Client: This site centres on a phenylalanine in a loop of the target, a VOC family protein from Chloroflexota.

The target sequence is: MREDGMQVKGLTWLGLRTTQFEEMVKFFRDVMGMQPIRDDPEIAGFQLTNGTQLELYRPEEPFHAFFTTGPVVAFWVDDVDAARATMEAAGIEFIGPIQRAGKTRWNHFRAPDGTVFEILSRADEES

My starting nanobody is: QVQLQESGGGLVQAGGSLRLSCAASGNIDSFYNVGWYRQAPGKEREFVAAIVVDGSLLYADSVKGRFTISRDNAKNTVYLQMNSLKPEDTAVYYCASSAGRYWGQGTQVTVSS

How do they meet?

Consultant: All the structures and binding outcomes here are computed rather than measured. Numbering runs sequentially along each chain, without an antibody scheme. That phenylalanine is target Phe63, which forms a hydrophobic patch with Pro62 and Phe66, covered largely by the binder's CDR2. CDR1 lies along target Pro97 to Arg100, and CDR3 approaches target Arg38.

Client: Is a design with p.Ser30Val, p.Leu58Gly and p.Arg101Gln something I'd regret ordering?

Consultant: Not really; predicted binding is about the same, so the start remains the current lead. In CDR1, Val30 gains a backbone hydrogen bond with target Arg100 and touches target Ala101. Gly58 gives up target Pro62, while Gln101 removes a positive charge near target Arg38. Gains and losses may cancel.

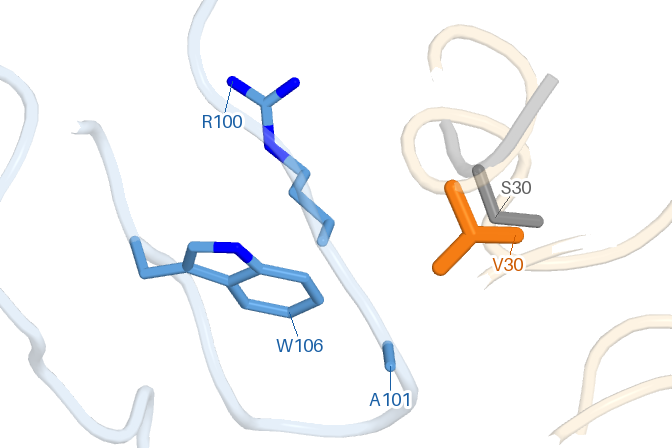
The p.Ser30Val substitution, with the old side chain gray, the new one orange, and target Arg100, Ala101 and Trp106 blue. These views use one predicted model apiece and draw its polar contacts as dashes; only those that persist from model to model count as bonds in the text.

Client: Can you tell me whether combining p.Asn33Ile, p.Leu58Phe and p.Ala99Val damages the interface?

Consultant: Yes, predicted binding suffers greatly. The original residues meet target Phe63 and Gln99, Pro62, and Arg38, respectively, but this design has no reliable placement. Isoleucine cannot reproduce Asn33's side-chain hydrogen bonding, though no single substitution can be blamed.

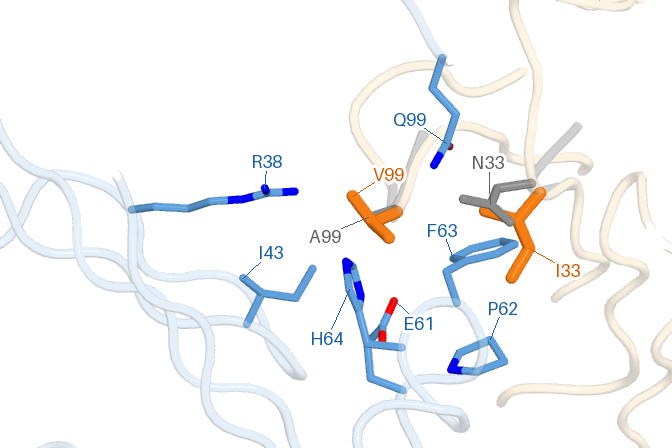
The p.Ala99Val and p.Asn33Ile substitutions laid onto the earlier pose, near target Arg38, Phe63 and Gln99.

Client: Should I expect p.Gly100Pro to leave binding intact, or change it?

Consultant: Expect it to stay intact. This CDR3 glycine only grazes target Arg38 and Phe63, and proline still grazes Arg38, so little seems at stake. The current lead stays.

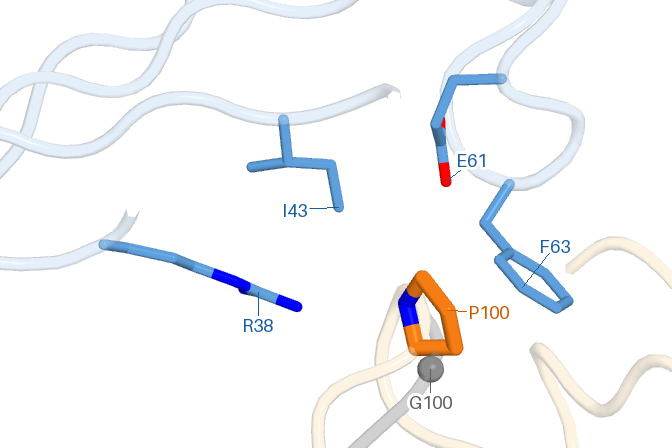
The p.Gly100Pro substitution beside target Arg38 and Phe63.

Client: True or false: p.Asp54Met would outperform the current lead.

Consultant: False, it is predicted to underperform badly. Asp54 in CDR2 only brushes target Phe66 and Ile95, yet methionine leaves the binder's placement uncertain. The contacts don't explain this loss.

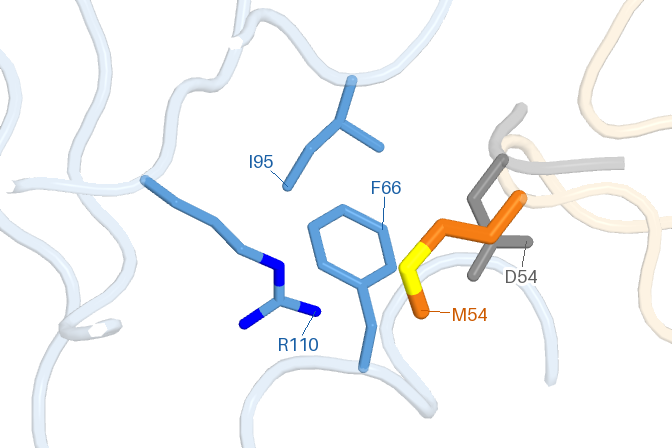
The p.Asp54Met substitution near target Phe66, Ile95 and Arg110.

Client: If p.Val52Phe were made, would binding suffer?

Consultant: Yes, severely, in the prediction. Val52 in CDR2 nestles against target Phe63 and Phe66, and no convincing complex emerges with phenylalanine. Another ring is probably too bulky there.

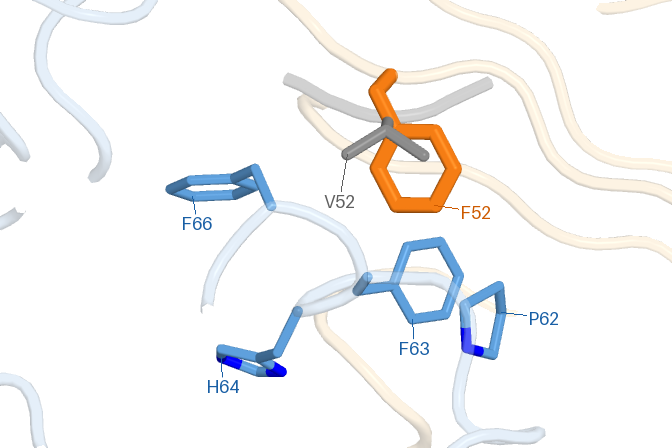
The p.Val52Phe substitution laid onto the earlier pose, beside target Phe63 and Phe66.

Client: Would I regret ordering p.Asp29Ser?

Consultant: Probably; predicted binding gets worse. Asp29 in CDR1 rests against target Arg100 and forms a salt bridge with it. Neutral serine cannot supply that charge pairing, which may be why the pose becomes uncertain.

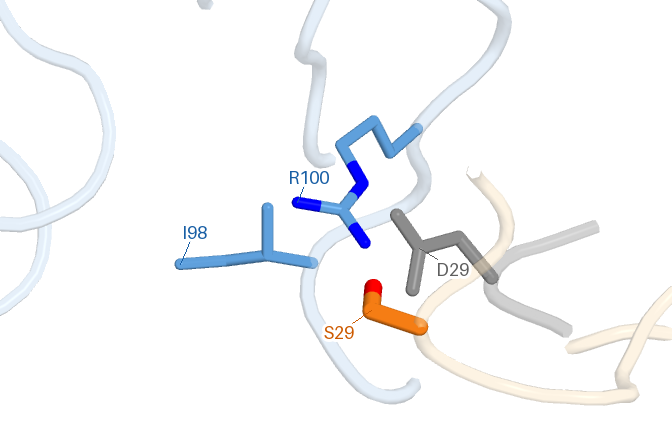
The p.Asp29Ser substitution with target Ile98 and Arg100.

Client: Can you say whether p.Asn33Asp damages the interface?

Consultant: No damage is predicted; binding benefits, and this becomes the current lead. Asp33 keeps asparagine's contact with target Phe63 and hydrogen bond to target Gln99, while binder Tyr37 and Ala99 now also reach Phe63. The similar shape probably preserves the fit, and the charge may suit a site bordered by arginines.

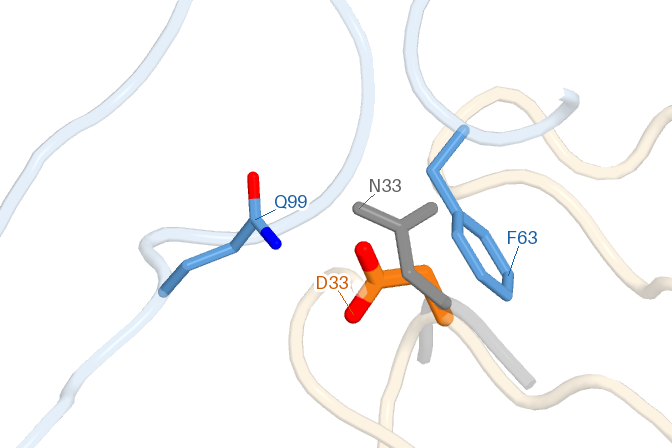
The p.Asn33Asp substitution with target Phe63 and Gln99.

Client: Would p.Asp33Leu leave binding intact, or change it?

Consultant: Change it, much for the worse, by prediction. Leucine cannot make aspartate's hydrogen bond to target Gln99, and no dependable pose emerges. Despite neighbouring target Phe63, this position seems to prefer a small polar group.

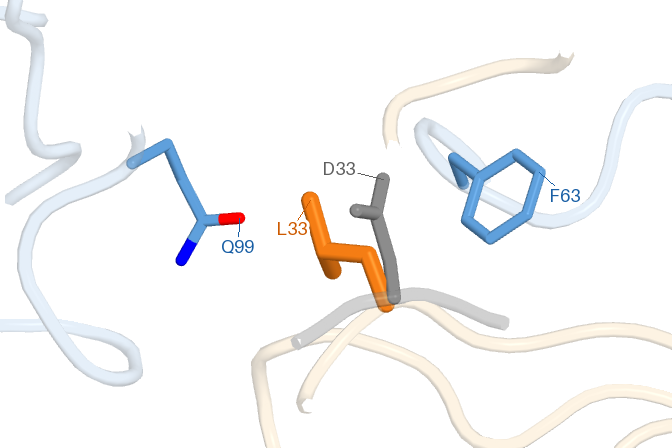
The p.Asp33Leu substitution with target Phe63 and Gln99.

Client: True or false: p.Val53Asn would beat the current lead.

Consultant: False, its computed binding is far worse. Val53 in CDR2 lies against target Phe66 and Gln99, whereas the asparagine design cannot be placed reliably. Burying an amide against that ring is probably costly.

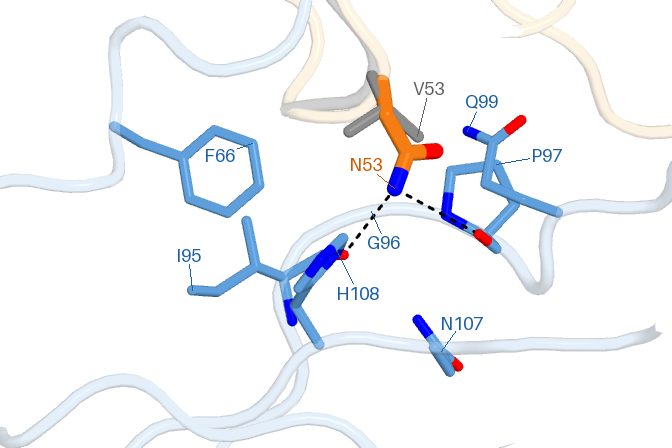
The p.Val53Asn substitution near target Phe66, Pro97 and Gln99.

Client: If p.Tyr32Phe were made, would binding suffer?

Consultant: No, predicted binding actually improves, making this the current lead. The CDR1 ring stays on target Pro97 but leaves Gln99, and binder Asp29 loses its salt bridge to target Arg100. The hydroxyl appears dispensable, though these lost contacts don't explain the gain.

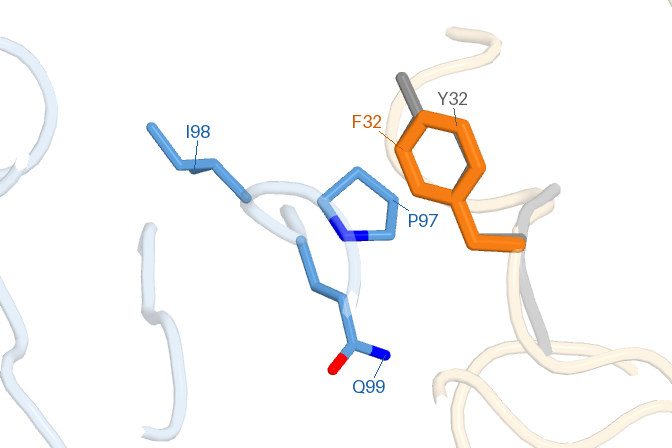
The p.Tyr32Phe substitution with target Pro97, Ile98 and Gln99.

Client: Would I regret ordering p.Ala96Leu, p.Ser98Gly and p.Gly100Pro together?

Consultant: No, predicted binding improves greatly, and all three CDR3 substitutions join the current lead. Leu96 reaches target Phe63, where alanine had no lasting contact. Gly98 skims target Phe63 where serine skimmed target Arg100, and Pro100 settles against target Ala101.

The binder also shifts. Its Asp29 now touches target Ala101 and hydrogen-bonds to the backbone of target Gly102, and its Ser30 meets target Gln99. Hydrogen bonds from binder Asp29, Asp33 and Ala99 to target Arg100, Gln99 and Arg38, respectively, disappear. Better hydrophobic packing may outweigh them. Proline alone was neutral earlier, but the credit here belongs to the combination.

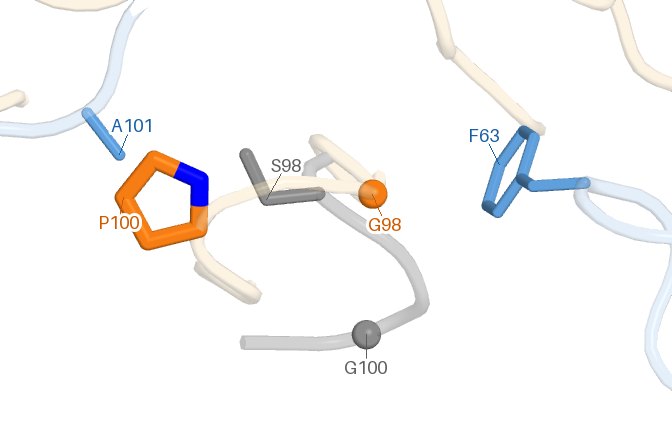
The p.Gly100Pro and p.Ser98Gly substitutions near target Phe63 and Ala101, with the old binder laid onto the new pose.

Client: Can you tell me whether p.Gly98Ile damages the interface?

Consultant: Yes, modelled binding suffers heavily. Isoleucine presses on target Phe63 and binder Asp54 reaches target Phe66. However, binder Ser30 loses target Gln99 and its backbone hydrogen bond with target Arg100, while binder Tyr37 loses its packing against target Glu42. The branched side chain may lever these contacts apart.

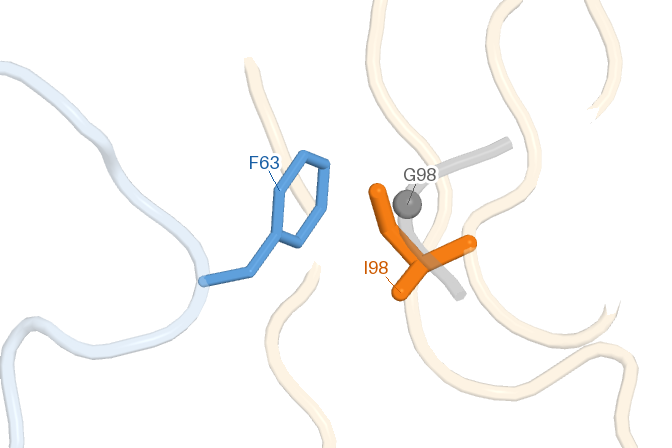
The p.Gly98Ile substitution beside target Phe63.

Client: Should I expect p.Ile28Asp, p.Asp33Phe and p.Leu96Trp together to change binding?

Consultant: Expect a large change for the worse. Binder Ile28 has no stable target contact, but Asp33 and Leu96 both touch target Phe63. Two large rings may crowd it, although without a trustworthy pose or separate substitutions the cause stays open.

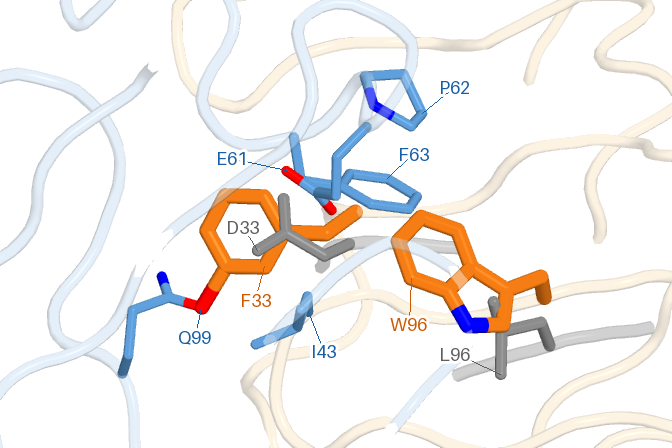
The p.Leu96Trp and p.Asp33Phe substitutions near target Pro62, Phe63 and Gln99.

Client: True or false: p.Arg101Tyr would outperform the current lead.

Consultant: False, they roughly tie in the prediction, so arginine stays. In CDR3, Arg101 forms salt bridges with target Asp40 and Glu42 but sits near the target's positive Arg38. Tyrosine sheds both attraction and repulsion, lying against target Arg38, Asp40 and Ile43. Binder Ile28 gains a backbone hydrogen bond to target Arg100, while Tyr37 loses its packing against target Glu42. The trade seems even.

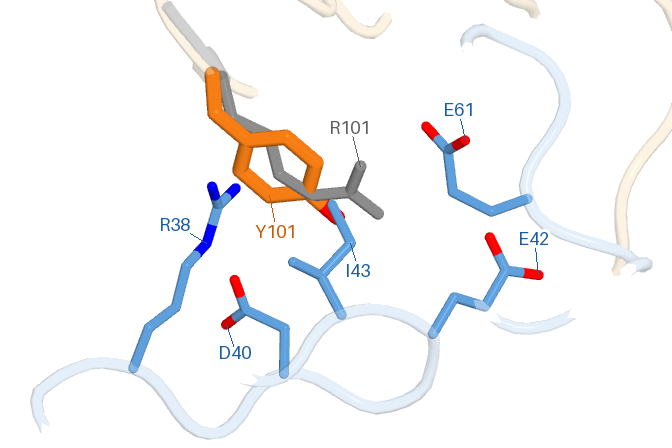
The p.Arg101Tyr substitution with target Arg38, Asp40, Glu42 and Ile43.

Client: If p.Leu96Tyr, p.Ala99Tyr and p.Arg101Tyr were made together, would binding suffer?

Consultant: Yes, predicted binding falls sharply. Tyr96 still meets target Phe63 and Tyr99 still meets target Trp106, but Tyr101 lacks the salt bridges and the contact with target Asp40, and binder Pro100 leaves target Ala101. Since Tyr101 alone is tolerated, added bulk at 96 or 99 is the likelier problem.

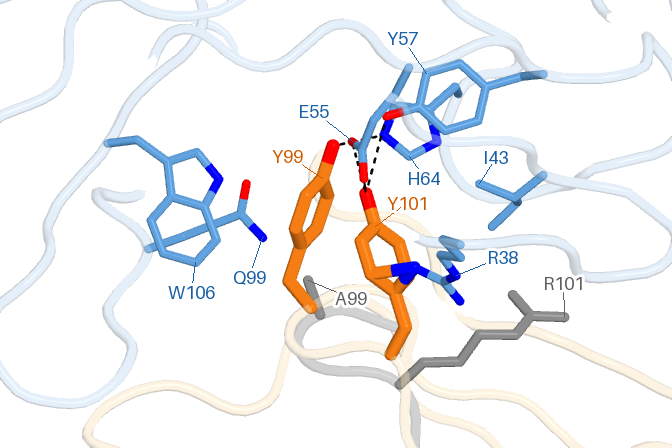
The p.Arg101Tyr and p.Ala99Tyr substitutions near target Arg38, Ile43 and Trp106.

Client: Is p.Gly35Leu something I'd regret ordering?

Consultant: Probably; computed binding gets much worse. Gly35 in CDR1 lies just within reach of target Phe63, and leucine yields no credible pose. There may be no room for its side chain.

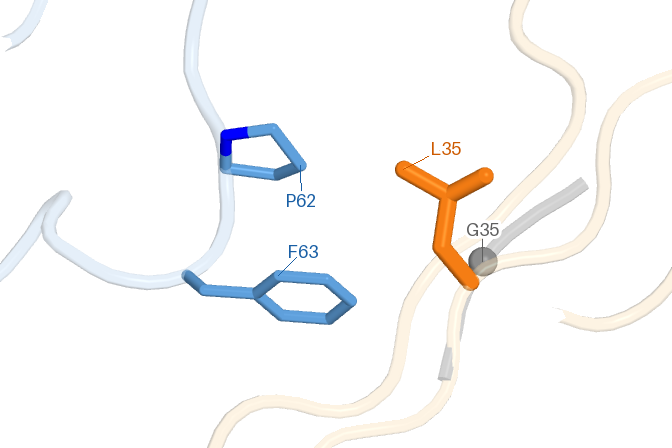
The p.Gly35Leu substitution beside target Pro62 and Phe63.

Client: Which design comes out best overall?

Consultant: The one carrying p.Tyr32Phe, p.Asn33Asp, p.Ala96Leu, p.Ser98Gly and p.Gly100Pro. It is predicted to bind far better than the start, with a confidently modelled interface.

Its sequence is: QVQLQESGGGLVQAGGSLRLSCAASGNIDSFFDVGWYRQAPGKEREFVAAIVVDGSLLYADSVKGRFTISRDNAKNTVYLQMNSLKPEDTAVYYCLSGAPRYWGQGTQVTVSS

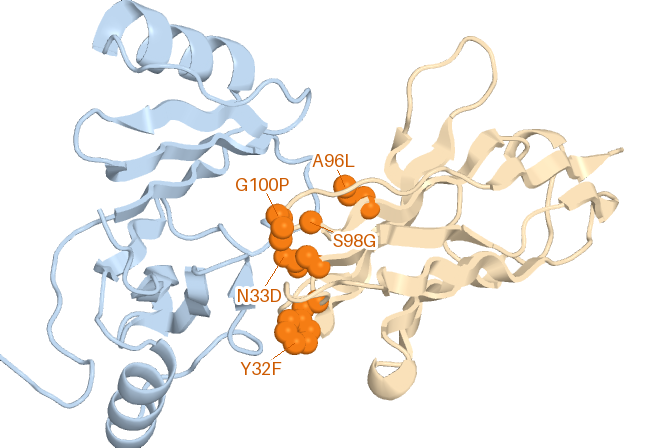
The whole final complex, with the target pale blue, the binder pale orange and side chains that differ from the start as orange spheres.

Client: So what does this target want from a binder?

Consultant: The predictions favor a close fit of modest side chains around target Phe63 and Phe66: valines at binder positions 52 and 53, aspartate at 33, and leucine at 96 in combination with Gly98 and Pro100. Binder Phe47, Ala50 and Leu58 cover target Pro62, and phenylalanine at 32 suits target Pro97.

Around that core, binder Asp29 and Ser30 hydrogen-bond to the target's backbone, Tyr37 meets target Glu42, and Ala99 touches target Trp106. Binder position 101 accepts arginine or tyrosine.

The predictions argue against bulk at binder positions 35, 52 and 98, a hydrophobic residue at 33, asparagine at 53, serine at 29 and methionine at 54. Large rings at 96 and 99 are also suspect, though that evidence comes only from combined substitutions.